The target is a DUF3846 domain-containing protein from Streptomyces, or possibly a single domain of it. Its binding site consists mostly of loops, with a few helix residues and one strand residue.

Target sequence: MPATNLALVIRPDASFDVIDWPEEMRSTLYTLYTALRCDHVDVVDVSPELSMWLDGSGITIGVPIDVPATKLYAVANGRAHQFYYGTVVITGGVDRHGDTIGLTREQCEMVLGMIGIEIPEIPHQHTK

The starting design is a 63-residue minibinder: MKRYRVEIEVNGNTFIMELDEGSNIWYMELRDADGELLAEDEVEYPPDPKEVMENQVKVLKSR

This is the structural model for those sequences.
Amino acid sequence: MPATNLALVIRPDASFDVIDWPEEMRSTLYTLYTALRCDHVDVVDVSPELSMWLDGSGITIGVPIDVPATKLYAVANGRAHQFYYGTVVITGGVDRHGDTIGLTREQCEMVLGMIGIEIPEIPHQHTK
Amino acid sequence: MKRYRVEIEVNGNTFIMELDEGSNIWYMELRDADGELLAEDEVEYPPDPKEVMENQVKVLKSR
């Protein structure tokens, strides 16, 4: 079984970071606060397998729209009925205990693909 | 009465944002290059179209 030990930080400018998702439940909130630079979080269920975490303050004035995050929701659900602002963190869904799990490496790649961020590969660049 | 149309480039992908000014609220839409509606909402304080454009530009391998 692939490890679910990752999370994906996605920013309005489409820059991203893959970060560690801690095994200890008490450390997950600290991870989110650090990545989002906030003291309260909200969660959006993108799908049964993907959660999106964002600043829970509700302040959007002066905060850029996160087009990649909004697109992720739209790809998963057909259309978004709100915009998402600022930095977001993507995690997995919940386990049988209701605890948020991380992403596998494959899931990180899938999310980046859904929002149009190509992961560098070294294709053979021959023209014949 | 006023309508703004902003092209946004994010990681090489083009999106269209439209903002329609109402009396006390704005209607916002985001579409992809194929015209598919991705998001819509009514907001009291829309983002500045110039700042939206500047924040969505990404330079990857070529810069």

On the target, the site offers nonpolar side chains such as Ile61, Ile65, Val67 and Phe83, along with the charged Asp13, Lys71 and Arg79. The starting binder meets it mainly through its strands, the fourth of which forms backbone hydrogen bonds with target Ala80. Every structure and every shift in binding described here comes from computation, with nothing measured at the bench. Each variant is made from the best design so far and compared with it.

Q: Does the N55G variant still hold onto the target as well as the starting design?

A: Yes, it is predicted to hold about as well. Asn55, in the binder's helix, only grazes target Pro64, and glycine makes no lasting contact, so there seems to be little to lose. The mutation is not kept.

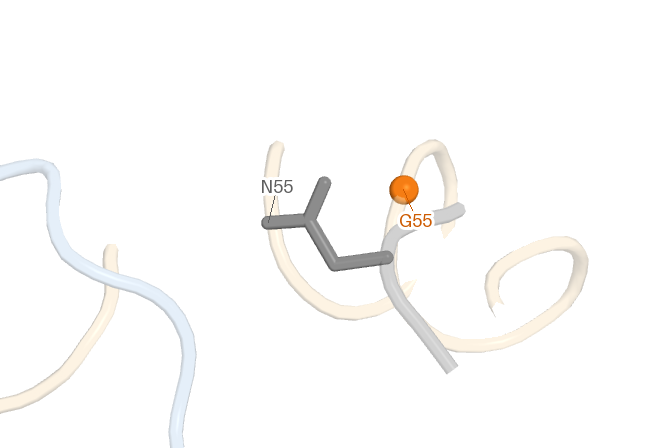
N55G, with no target residue near enough to draw; close-ups show the old side chain in gray, the new one in orange and any target residues in blue. Dashes in these pictures mark polar contacts in a single prediction; the text counts only contacts that most of the models share.

Q: What is the effect of Q56L on the binder's affinity for the target?

A: Predicted affinity drops sharply. Gln56, also in the binder's helix, has no stable target contact in the starting design, yet with leucine the binder cannot be placed reliably on the target. The contacts do not explain why, and Gln56 stays.

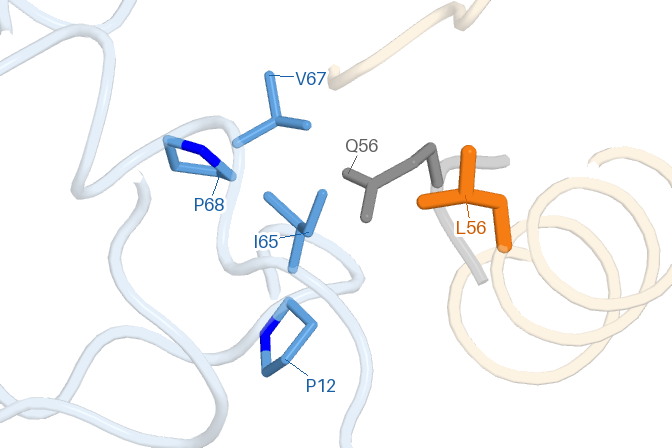
Q56L laid onto the earlier pose, with target Pro12, Ile65, Val67 and Pro68.

Q: What happens to binding in the M28L variant?

A: It is predicted to go up. On the binder's third strand, leucine rests against target Phe83 just as methionine does. Elsewhere, binder Gln56, Val59 and Leu60 now reach target Ile65, Pro64 and Asp13, respectively, while binder Val10, Tyr45 and Pro47 lose contacts. The shorter, branched side chain may let the helix settle closer. M28L is carried forward.

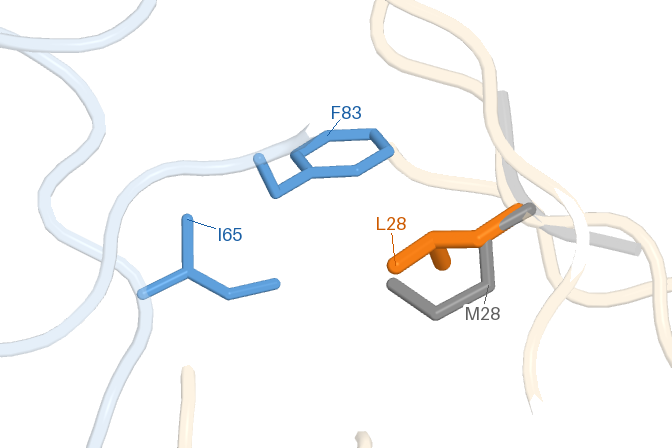
M28L beside target Ile65 and Phe83.

Q: Does the L60Q variant retain, exceed or fall short of the binding of the best design so far?

A: It falls short in the prediction. Binder Leu60 lies against target Asp13, whereas glutamine finds no steady partner. The pose shifts, and binder Asn13 and Phe15 change partners. Losing a support near the helix's end may be what lets the binder slide. Leu60 stays.

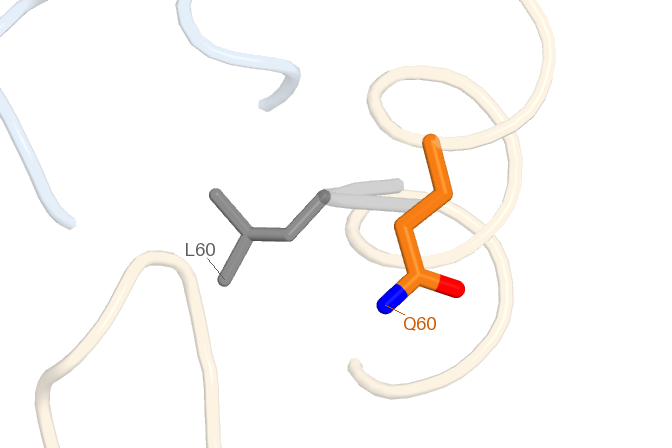
L60Q, with the old binder laid onto the new pose and no target residue in range.

Q: Could N11D give the binder a tighter hold on the target?

A: No, the modelled hold is far looser. Binder Asn11 sits in a loop, brushing target Ala14, Gly116 and Ile117, and with aspartate no dependable pose emerges. A negative charge is probably costly beside these uncharged residues, so Asn11 remains.

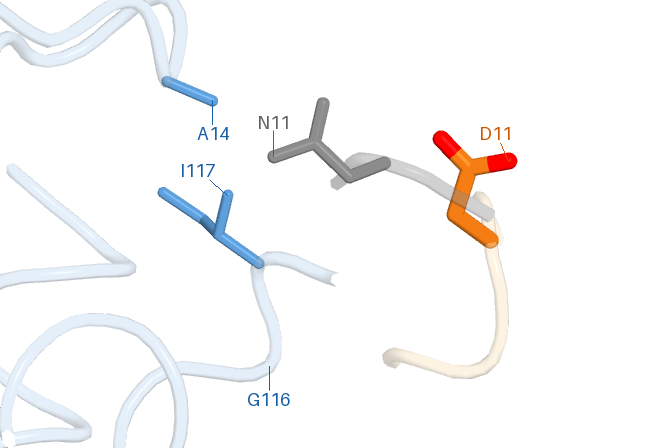
N11D laid onto the earlier pose, with target Ala14, Gly116 and Ile117.

Q: Does the N13D variant still hold onto the target as well as before?

A: Yes, and it is predicted to hold even better. On the binder's second strand, Asn13 hydrogen-bonds to the backbone of target Gly116. Aspartate trades that for a salt bridge with target Lys71, and binder Asn11 settles against target Gly116 and Ile117. Unlike at position 11, the new charge has a positive partner, which plausibly explains the difference. N13D joins M28L.

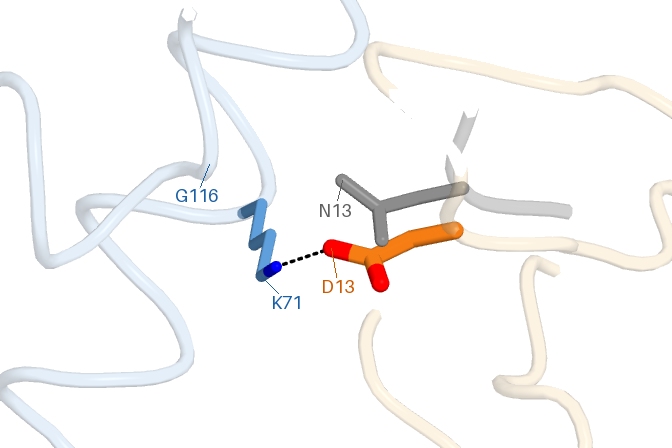
N13D with target Lys71 and Gly116.

Q: How does D41N affect affinity for the target?

A: Computed affinity decreases greatly. Asp41, on the binder's fourth strand, touches target Gln82 and Phe83, and asparagine keeps both while adding His81. Binder Asn11 loses target Gly116, but the contacts hardly account for so large a drop. The charge itself may matter, and Asp41 stays.

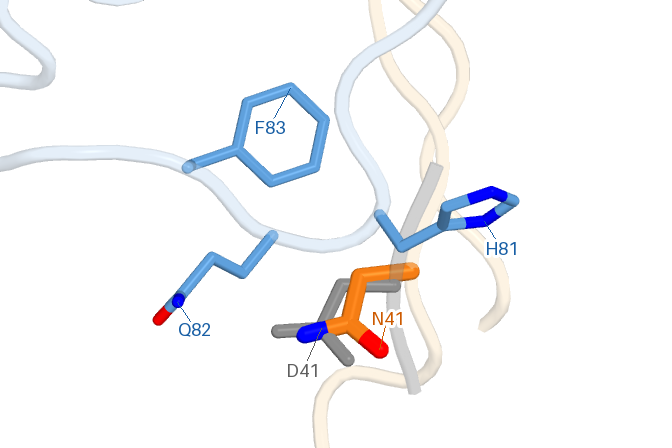
D41N with target His81, Gln82 and Phe83.

Q: What happens to binding in the A39S variant?

A: It is expected to go down steeply. Ala39, on the binder's fourth strand, nestles against target Ala80 and Phe83. Serine keeps these contacts and adds a hydrogen bond to the backbone of target Gln82, but the salt bridge to target Lys71 disappears, as does the packing of binder Asn11. Accommodating a hydroxyl may strain the fit elsewhere. Ala39 remains.

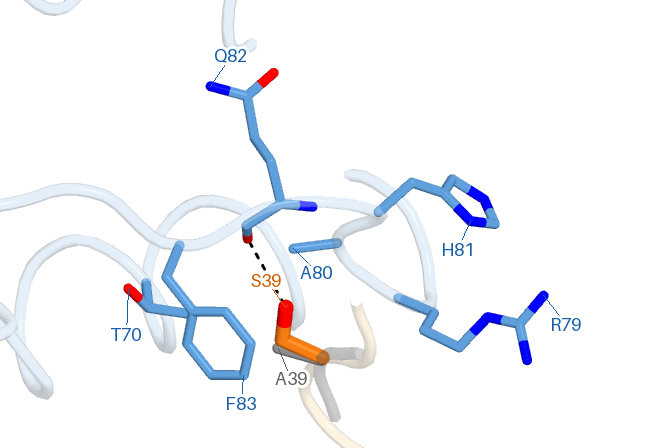
A39S among target residues including Ala80, Gln82 and Phe83.

Q: Does the L60N variant retain, exceed or fall short of the binding of the best design so far?

A: It roughly retains the predicted binding. The binder's helix gives up leucine's contact with target Asp13 for a hydrogen bond to the backbone of target Pro12. Set beside L60Q, this suggests that a polar residue is tolerated here if it finds a partner. With no gain, Leu60 stays.

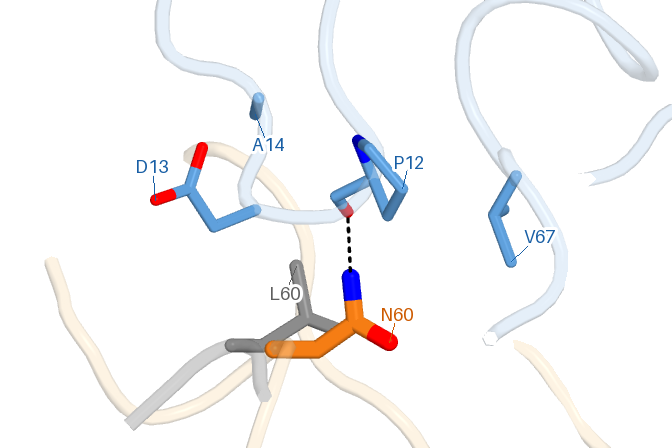
L60N with target Pro12, Asp13, Ala14 and Val67.

Q: Could L28F give the binder a tighter hold?

A: No, the predicted hold is much looser. Like binder Leu28, phenylalanine touches target Phe83, and it also reaches Ile65. The extra contact does not help, perhaps because the rigid ring crowds this space. Leu28 is kept.

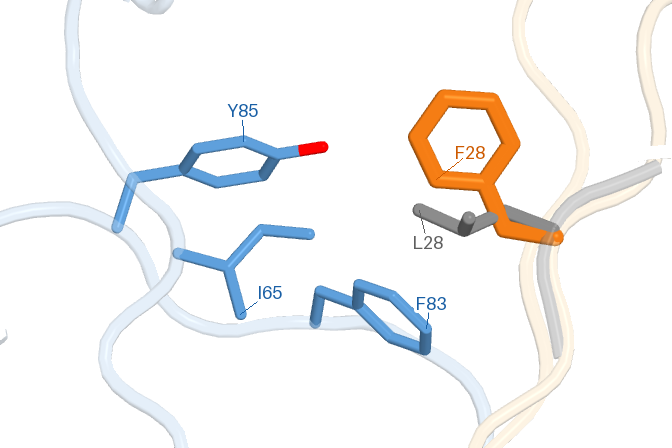
L28F with target Ile65, Phe83 and Tyr85.

Q: Does the L28V variant hold on as well as the best design so far?

A: No, it is predicted to hold far less well. Where binder Leu28 meets target Phe83, valine leaves the complex without a trustworthy pose, possibly because it is too short. Leucine stays, and its advantage over methionine, phenylalanine and valine suggests that shape matters here as well as hydrophobicity.

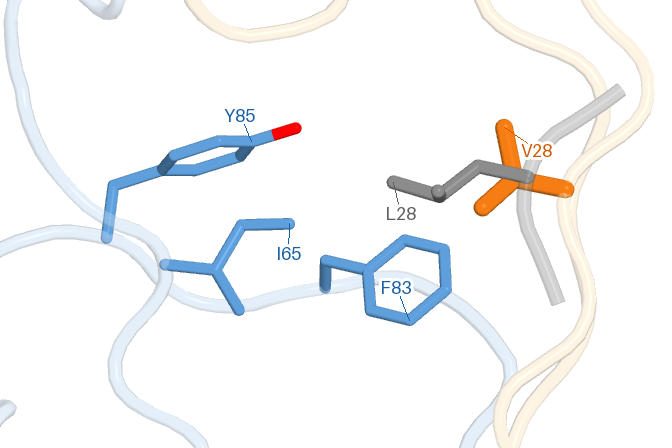
L28V with target Ile65, Phe83 and Tyr85.

Q: What effect does L37F have on affinity?

A: Modelled affinity falls a long way. Leu37, in the loop before the binder's fourth strand, leans on target Arg79, while the phenylalanine variant has no convincing bound arrangement. The larger ring might disturb the neighboring backbone pairing. Leu37 remains.

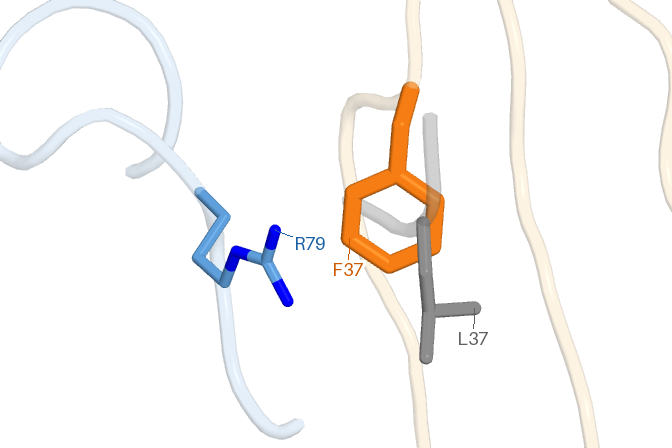
L37F beside target Arg79.

Q: What becomes of binding in the V57D variant?

A: It is predicted to go down sharply. Neither residue makes a stable target contact from this position in the binder's helix, yet the pose moves, binder Asn11 loses its packing and binder Phe15 leaves target Lys71 for Ile65 and Phe83. The effect is presumably indirect, with aspartate unsettling the helix or its packing within the binder. Val57 stays.

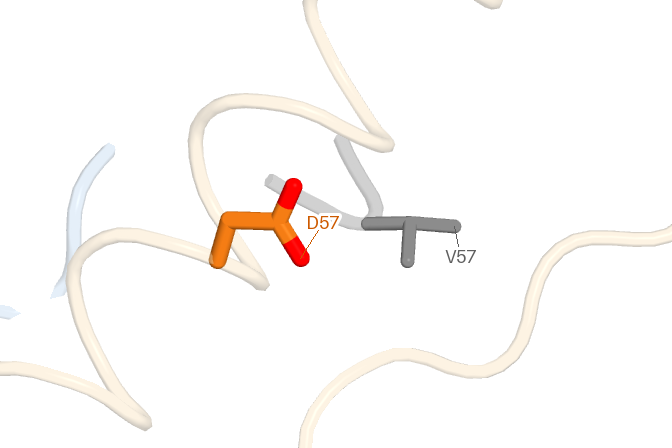
V57D, with the old binder laid onto the new pose and no target residue near enough to draw.

Q: Does V59A retain, exceed or fall short of the binding of the best design so far?

A: Its computed binding falls short. From the binder's helix, Val59 spans target Pro12, Asp13 and Pro64, but alanine reaches only Pro64. The smaller side chain probably leaves this patch underfilled, despite contacts gained elsewhere. Val59 is kept.

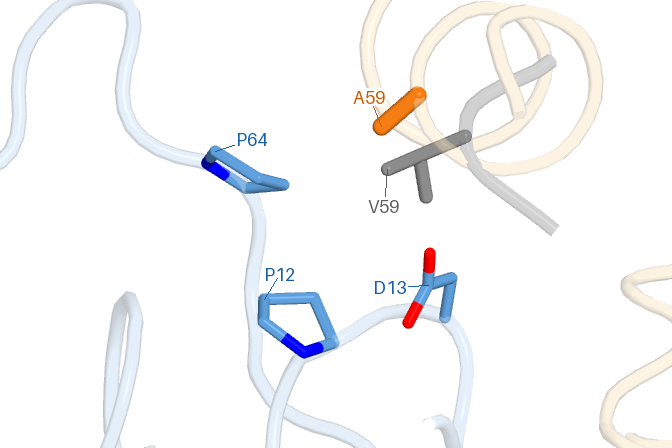
V59A with target Pro12, Asp13 and Pro64.

Q: Could E40S tighten the binder's hold?

A: No, the predicted hold stays similar. On the binder's fourth strand, serine loses the salt bridge that Glu40 makes with target Arg79 but preserves the backbone hydrogen bond with target Ala80. That salt bridge apparently adds little. Glu40 remains.

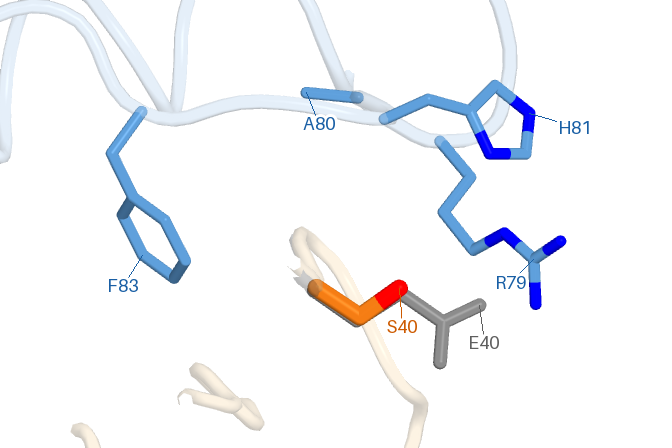
E40S with target Arg79, Ala80, His81 and Phe83.

Q: Does the E29S variant still hold onto the target as well as before?

A: Yes, and even better according to the prediction. Glutamate and serine alike only skim target Phe83 from the binder's third strand, but binder Leu19, Val43 and Pro46 now gather against target Ile61. The benefit may come from that added nonpolar packing, though the contacts do not show how serine brings it about. E29S is carried forward.

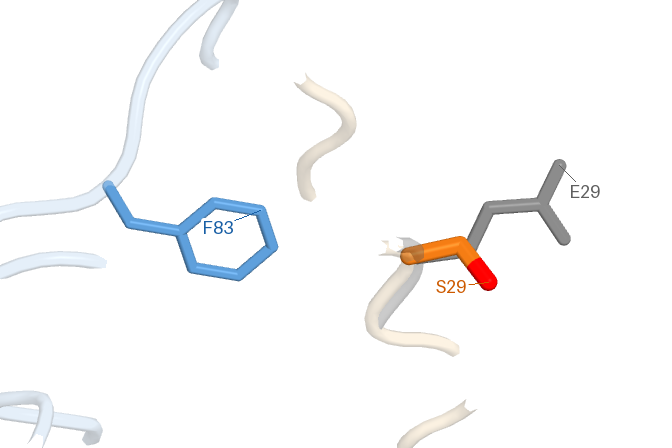
E29S near target Phe83.

Q: How does R63L affect the binder's affinity?

A: Predicted affinity decreases. Arg63, at the binder's C-terminus, scarcely reaches target Asp13, whereas leucine lies against both Pro12 and Asp13. However, binder Leu60 loses target Asp13 and binder Asn11 loses target Ile117, so the new packing may displace more useful contacts. Arg63 stays.

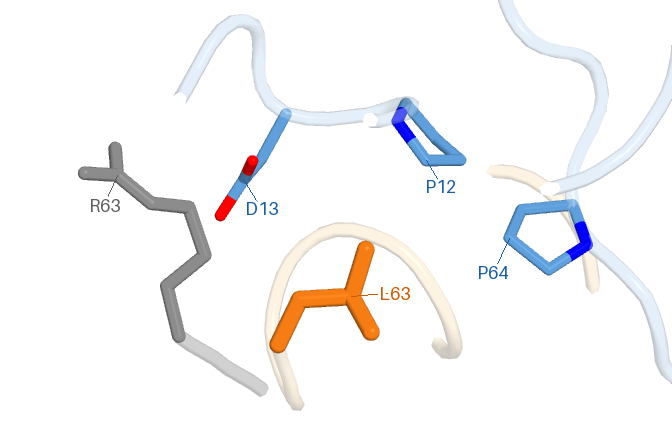
R63L, with the old binder laid onto the new pose, near target Pro12, Asp13 and Pro64.

The best design overall is N13D/M28L/E29S. It is predicted to bind far better than the starting design, and its interface is modelled with confidence.

Final sequence: MKRYRVEIEVNGDTFIMELDEGSNIWYLSLRDADGELLAEDEVEYPPDPKEVMENQVKVLKSR

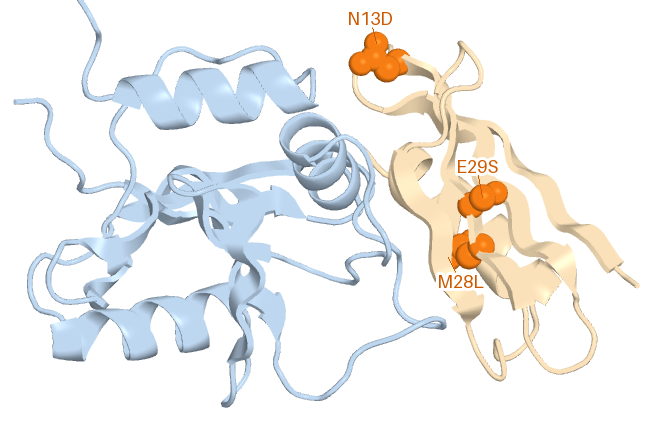
The final complex, with the target in pale blue, the binder in pale orange and the side chains that differ from the start as orange spheres.

For this target, the predictions favor closely fitted nonpolar side chains around target Phe83, supplied by binder Leu28, Leu30 and the small Ala39, with Asp41 alongside. Binder residues 38 and 40 pair through their backbones with target Ala80, and the side chain at 40 can be glutamate or serine. Binder Leu37 suits target Arg79, an aspartate at binder position 13 suits target Lys71, and the neutral binder Asn11 suits target Gly116 and Ile117.

They also favor nonpolar cover over target Ile61, which grows when binder position 29 is serine, and a helix resting on the target. There, binder Gln56 hydrogen-bonds to the backbone of target Ile65, while binder Val59 and either leucine or asparagine at 60 engage the target's Pro12 and Asp13 loop.

On the binder, the predictions argue against an unpartnered charge at 11 or 57, aromatic bulk at 28 or 37, and smaller side chains than leucine at 28 or valine at 59. They likewise disfavor serine at 39, asparagine at 41, glutamine at 60 and leucine at 56 or 63. An added contact appears to be worth little unless the rest of the interface can accommodate it.